# Reshaping a minibinder against Cas2

A phenylalanine sits in the middle of this site on Cas2, a bacterial CRISPR-associated endoribonuclease, on a strand rich in hydrophobic residues. A 77-residue minibinder was designed around it. Nothing was tested at the bench, so all structures and binding effects here are model predictions.

Target sequence: MLLVSYDISNNKLRTQFAKFLKKYGYRLQYSVFEIKNSDRIIENITTEIEEYYGDKFEQTDSVIIFILSKTCEKIKFGYAKNSDEDLIII

Starting binder: SSEERIRRKLINIFTIILRELYKDYGLSYELIRQVAKELADEFIKQGVDFFFKINISAEELFKIANKALERIKREEQ

Here is the predicted structure of the unmutated complex.
């Protein structure tokens, strides 16, 4: 799951940013989008913020990208691989 | 302040996530919101900027949230 939450003072810039995010996801709440969790999409959003929006935001403006990764399989796989062998003492 | 506005957004994000993470636990919205506030405060300690990216696994978030939840429940005694 990937969430983007933003606070952009300038109305024109805010509208432009929302239109950009609509390419990758849908509005969940006011100024909050749910985006497909893709490394390419995360990179595209990050690059656009750093190279275009970063110089245009006001001091009170912000963007939060929250990435909730699914690691259950990796953690279970690593735990099972590293766990001691069950020793049955009868 | 800019930090307070970011804190409020983090609380909202964590509330959304925690409602899904704990959907089968029967927790009240108020309790979930209290946990969300503690998570927001924890992440703000890392510093804030105009662009803030948080990358965390569901398991790591669940561990942190469970510790906060246990502390809050004990304080309600």
């Amino acid at each position: 799951m990937l969430l983007v939450s933003y606070d952009i003072s300038n109305n024109k810039l805010r509208t432009q940013f929302a239109k950009f995010l609509k390419k990758y996801g849908y509005r969940l709440q006011y100024s909050v989008f749910e985006i497909k969790n893709s490394d390419r999409i995360i990179e595209n959003i990050t690059t656009e913020i750093e190279e275009y929006y970063g110089d245009k935001f006001e001091q009170t403006d912000s963007v939060i990208i929250f990435i909730l990764s699914k690691t259950c399989e990796k953690i279970k796989f690593g735990y099972a691989k590293n766990s001691d062998e069950d020793l049955i003492i009868i | 302040s800019s930090e307070e506005r970011i804190r409020r957004k983090l609380i909202n994000i964590f509330t959304i996530i925690l409602r899904e993470l704990y959907k089968d636990y029967g927790l009240s919205y108020e309790l979930i919101r209290q946990v969300a506030k503690e998570l927001a405060d924890e992440f703000i300690k890392q510093g804030v900027d105009f662009f803030f990216k948080i990358n965390i696994s569901a398991e790591e978030l669940f561990k942190i949230a469970n510790k906060a939840l246990e502390r809050i429940k004990r304080e309600e005694q």

That phenylalanine is the target's Phe66. Binder residues 50 to 58 ran alongside its strand, joined to it by backbone hydrogen bonds, while the binder's first helix lay across the neighboring sheet. Each round made one change to the template, the best design so far, which was initially the starting binder.

## Round 1: Asn12 to Ala

Changing Asn12 to Ala lowered computed binding. This first-helix asparagine had hydrogen-bonded to the target's Gln29, which alanine's methyl group cannot do. The binder's Lys9 also lost its side-on contact with target Tyr6. The template kept Asn12.

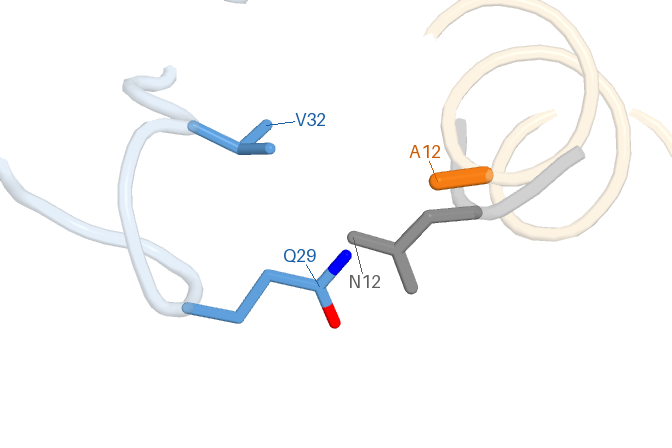
Asn12 to Ala near target Gln29 and Val32, with the old side chain gray, the new one orange and target residues blue. In every panel, a dashed line is a polar contact in that particular model; the text counts only contacts that most of the models share.

## Round 2: Ala58 to Leu

Ala58 to Leu left computed binding about level. Both residues, in the third helix, touched the target's Leu68 and made a backbone hydrogen bond with its Ser69. The added bulk found no new partner, and alanine stayed.

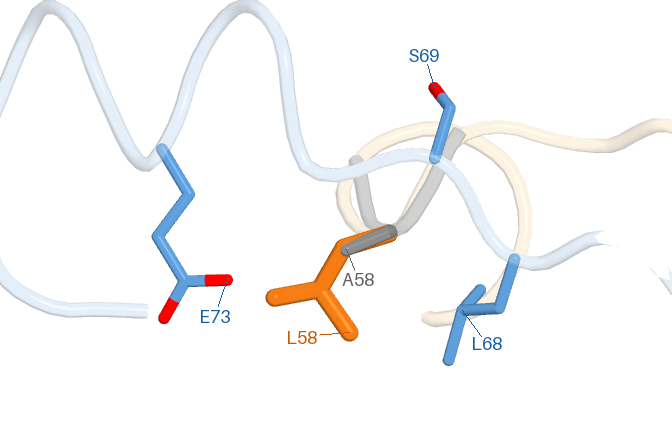
Ala58 to Leu beside target Leu68, Ser69 and Glu73.

## Round 3: Ile13 to Val

The calculation was indifferent to changing Ile13 to Val. From the first helix, isoleucine had reached the target's Ser5, Ile64 and Phe66; the shorter valine held only Phe66, and the pose shifted. That aromatic contact may be the one that matters most here. The template stood.

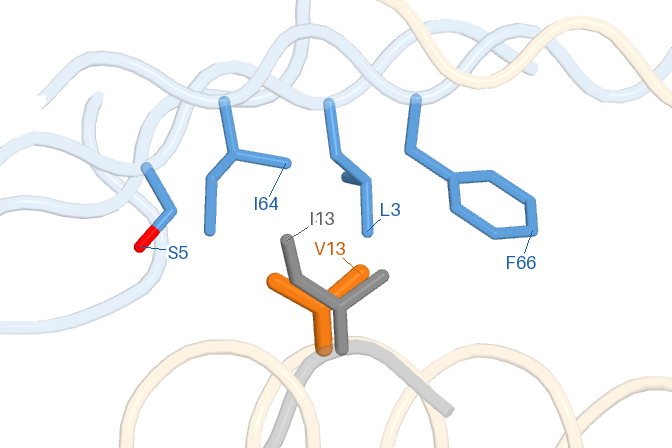
Ile13 to Val among target Leu3, Ser5, Ile64 and Phe66.

## Round 4: Asn55 to Gly

Asn55 to Gly was strongly disfavored by the calculation and was dropped. Asparagine had rested against the target's Ile67, but the variant could not be placed reliably at all. Glycine's flexibility may have undermined the binder strand that pairs with Cas2.

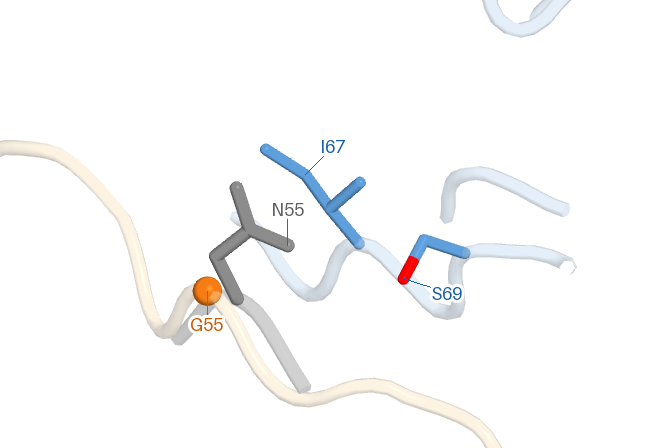
Asn55 to Gly near target Ile67 and Ser69, with the variant laid onto the earlier pose.

## Round 5: Leu10 to Gly

Computed binding fell when Leu10 became Gly. Leucine had leaned on the target's Ile64, which glycine hardly reached. Glycine is also a poor helix former, so it may have loosened the first helix. Leucine was retained.

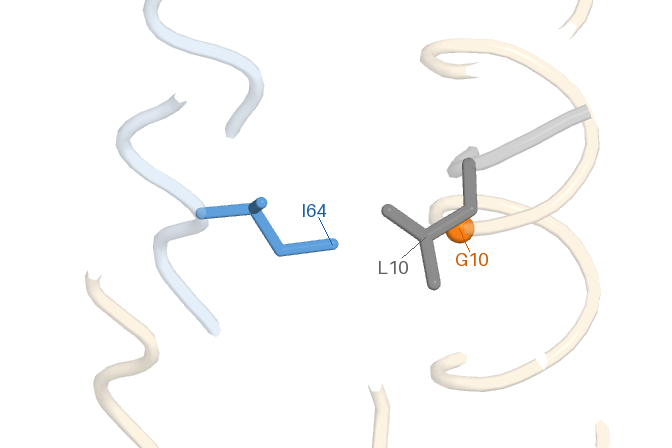
Leu10 to Gly opposite target Ile64.

## Round 6: Glu59 to Asp

Glu59 to Asp made no real difference to computed binding. Neither acid held a lasting contact with the target from this third-helix position, which probably explains the tolerance. The change was not kept.

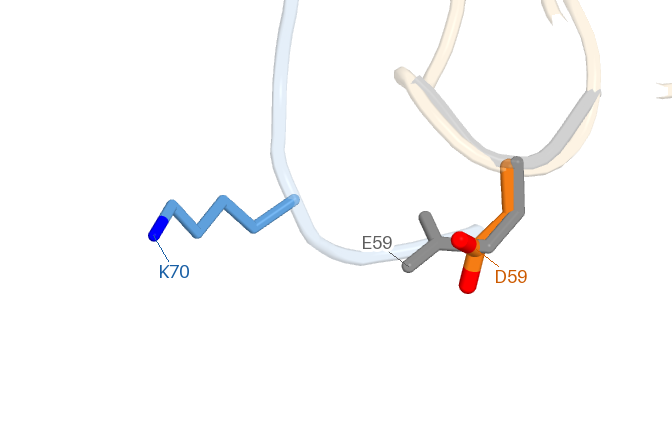
Glu59 to Asp near target Lys70, with the old binder laid onto the new pose.

## Round 7: Ile16 to Arg

The calculation disfavored Ile16 to Arg. This first-helix isoleucine had nestled against the target's Leu3 and Leu28, a greasy patch that seems ill suited to a charge. Arginine only grazed them, the pose moved, and the binder's Asn12 lost its hydrogen bond to target Gln29. Isoleucine stayed.

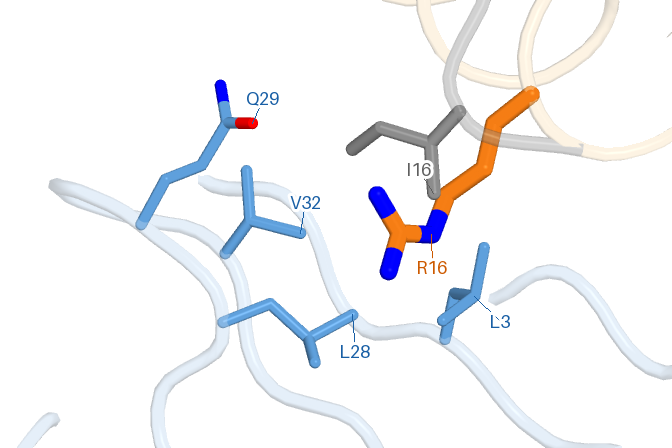
Ile16 to Arg among target Leu3, Leu28, Gln29 and Val32.

## Round 8: Ile56 to Ala

With Ile56 changed to Ala, computed binding dropped sharply. Alanine still touched the target's Phe66 and kept the backbone hydrogen bonds to its Ile67 and Ser69, but the pose shifted. Isoleucine's bulk probably steadies this end of the binder strand, and it remained in the template.

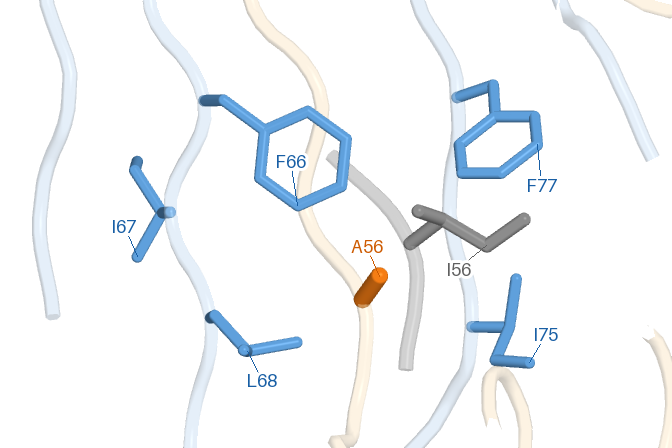
Ile56 to Ala among target Phe66, Ile67, Leu68, Ile75 and Phe77.

## Round 9: Ile54 to Leu

Ile54 to Leu reduced computed binding and was set aside. Both isomers touched the target's Phe66 and made backbone hydrogen bonds with its Ile65 and Ile67, although the binder's Phe51 lost contact with target Glu50. Isoleucine branches at the beta carbon, a shape that suits strands, and this may be what leucine lacked.

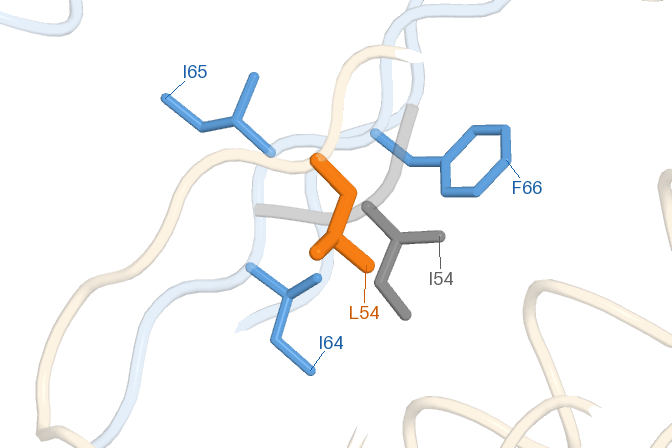
Ile54 to Leu beside target Ile64, Ile65 and Phe66.

## Round 10: Ile54 to Met

Ile54 to Met was also disfavored by the calculation. The local contacts survived, while the binder's Phe50 slipped away from target Gly54. Methionine is hydrophobic but unbranched, which fits the inference that shape matters here. The template was unchanged.

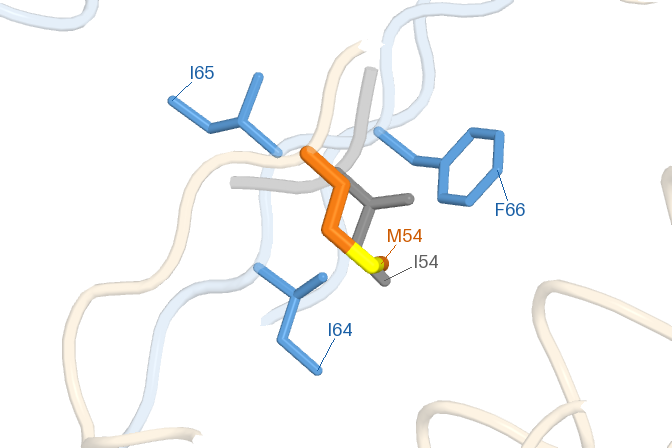
Ile54 to Met beside target Ile64, Ile65 and Phe66.

## Round 11: Lys9 to Gln

Changing Lys9 to Gln raised computed binding, and this design became the template. From the first helix, lysine had hydrogen-bonded to the backbone of the target's Tyr6. In a shifted pose, glutamine instead bonded to target Ser5, through both backbone and side chain, and to Ser62, while staying against Asp7 and Ile64. The binder's Arg5 also gained a hydrogen bond to target Thr60. An amide can both donate and accept hydrogen bonds, which plausibly suits these serines better than lysine's amine.

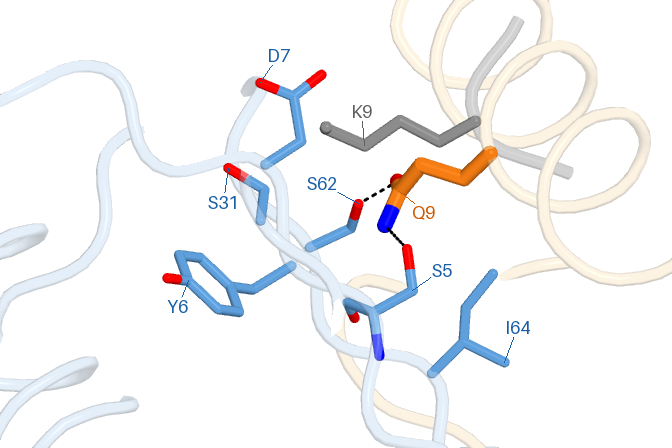
Lys9 to Gln among target Ser5, Tyr6, Asp7, Ser31, Ser62 and Ile64.

## Round 12: Asn55 to Glu

Computed binding held steady when Asn55 became Glu. Glutamate lay against the target's Ile67 just as asparagine had. Taken with round 4, this suggests that the strand needs a side chain here but is flexible about which. Asparagine stayed.

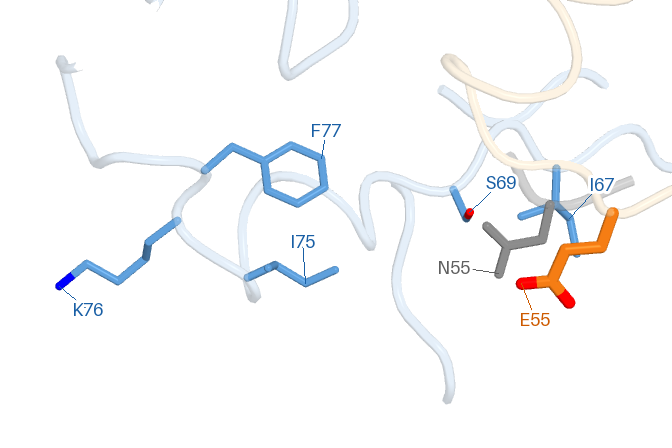
Asn55 to Glu near target Ile67, Ser69, Ile75, Lys76 and Phe77.

## Round 13: Lys53 to His

Lys53 to His sent computed binding down. Histidine kept this strand position's contact with the target's Ile65 and gained a hydrogen bond to its Thr46, but the pose shifted and a backbone bond to target Gly78 disappeared. The rigid ring may fit less easily than lysine, which was retained.

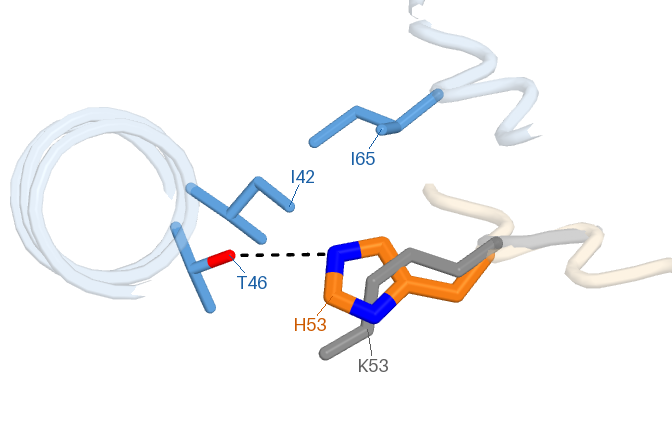
Lys53 to His near target Ile42, Thr46 and Ile65, with the old binder laid onto the new pose.

## Round 14: Ile17 to Val

The calculation favored Ile17 to Val, which joined Gln9 in the template. Isoleucine had touched the target's Leu3 and Phe66; valine kept Phe66 and traded Leu3 for Leu68. The binder's Glu20 now reached target Met1, though Arg5 lost its bond to target Thr60. The smaller side chain may let this part of the first helix settle more snugly.

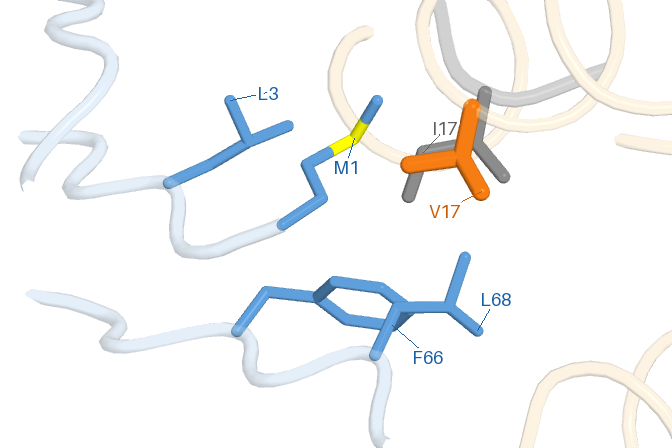
Ile17 to Val among target Met1, Leu3, Phe66 and Leu68.

## Round 15: Phe52 to Glu

Computed binding declined with Phe52 changed to Glu. The strand's backbone hydrogen bonds to target Val63 and Ile65 persisted, but the ring's contact with target Ile64 was gone. A carboxylate is probably poor cover for that nonpolar surface. Phenylalanine stayed.

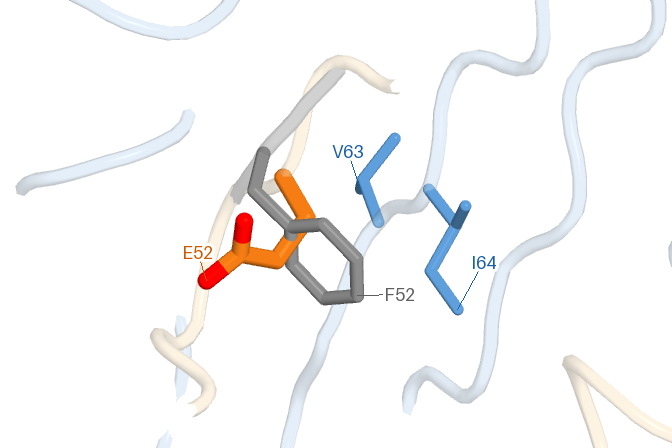
Phe52 to Glu beside target Val63 and Ile64, with the old binder laid onto the new pose.

## Round 16: Leu10 to Val

Leu10 to Val was roughly neutral in the calculation and was not adopted. Valine scarcely met the target's Ile64, and the binder's Gln9 lost its bond to the backbone of target Ser5. Since valine and glycine both gave up most of the Ile64 contact, the drop in round 5 more likely reflected glycine's effect on the helix.

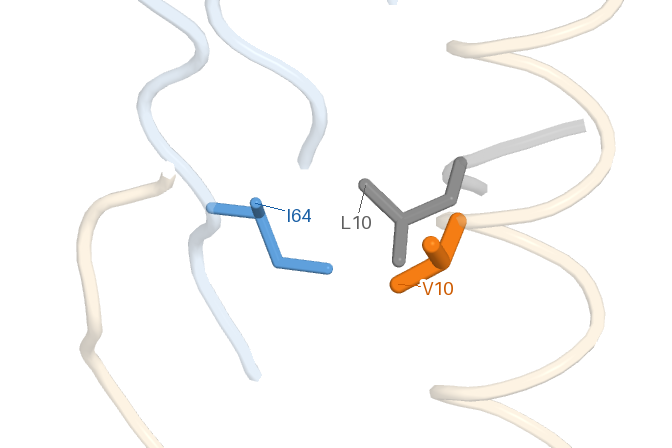
Leu10 to Val opposite target Ile64.

## Round 17: Ile54 to Met

On the template carrying Gln9 and Val17, Ile54 to Met lowered computed binding steeply and was discarded. Position 54 kept its contacts, and the binder's Arg5 even regained its bond to target Thr60. The contacts do not explain the size of the drop, though its direction again suggests a preference for beta branching.

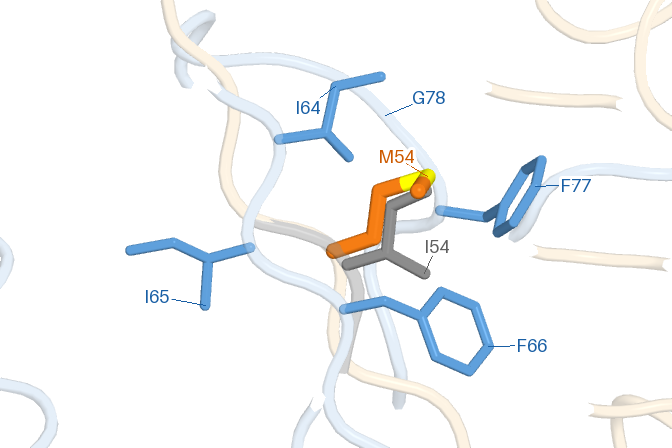
Ile54 to Met among target Ile64, Ile65, Phe66, Phe77 and Gly78.

## Round 18: Phe14 to Leu

Phe14 to Leu was disfavored by the calculation, so the template stood. Leucine still met the target's Phe66 from the first helix, while the binder's Ile13 traded target Ile64 for Leu3 and its Leu61 reached Phe66. Despite this rearrangement, an aromatic ring seems the better partner for Phe66.

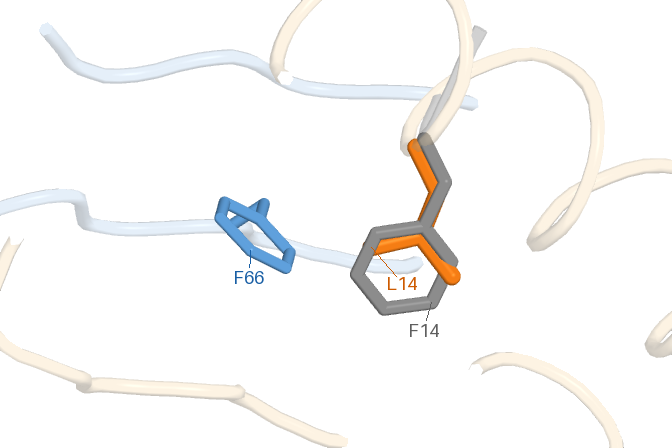
Phe14 to Leu against target Phe66.

## The final design

The best design came from round 14 and carried Lys9 to Gln and Ile17 to Val. Its computed binding was far above the starting binder's, and its interface was confidently predicted.

Final binder: SSEERIRRQLINIFTIVLRELYKDYGLSYELIRQVAKELADEFIKQGVDFFFKINISAEELFKIANKALERIKREEQ

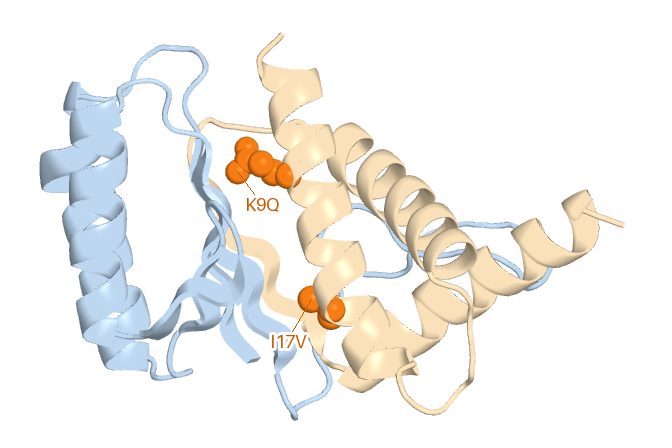
The whole final complex, with the target pale blue, the binder pale orange and the side chains that differ from the start as orange spheres.

## What Cas2 wants from a binder

The predictions favor a binder whose backbone pairs with the target's Val63, Ile65, Ile67 and Ser69. Along that binder strand, they favor a phenylalanine at 52 against target Ile64, and isoleucines at 54 and 56 against target Phe66. Lysine beat histidine at 53, while 55 accepted asparagine or glutamate. The binder's Phe51 also made broad contact with the target, but was never varied.

On the first helix, the predictions favor an aromatic ring at 14, a hydrophobic side chain at 16 and a compact valine at 17, covering the target's Leu3, Phe66 and Leu68. They favor amides at the polar rim, with Gln9 facing target Ser5 and Ser62, and Asn12 facing target Gln29. Binder positions 10, 13, 58 and 59 tolerated some change in size.

The calculation argues against glycine at binder positions 10 and 55, charges at 16 and 52, alanine at 12 and 56, and leucine or methionine at 54, even where the local contacts appear intact.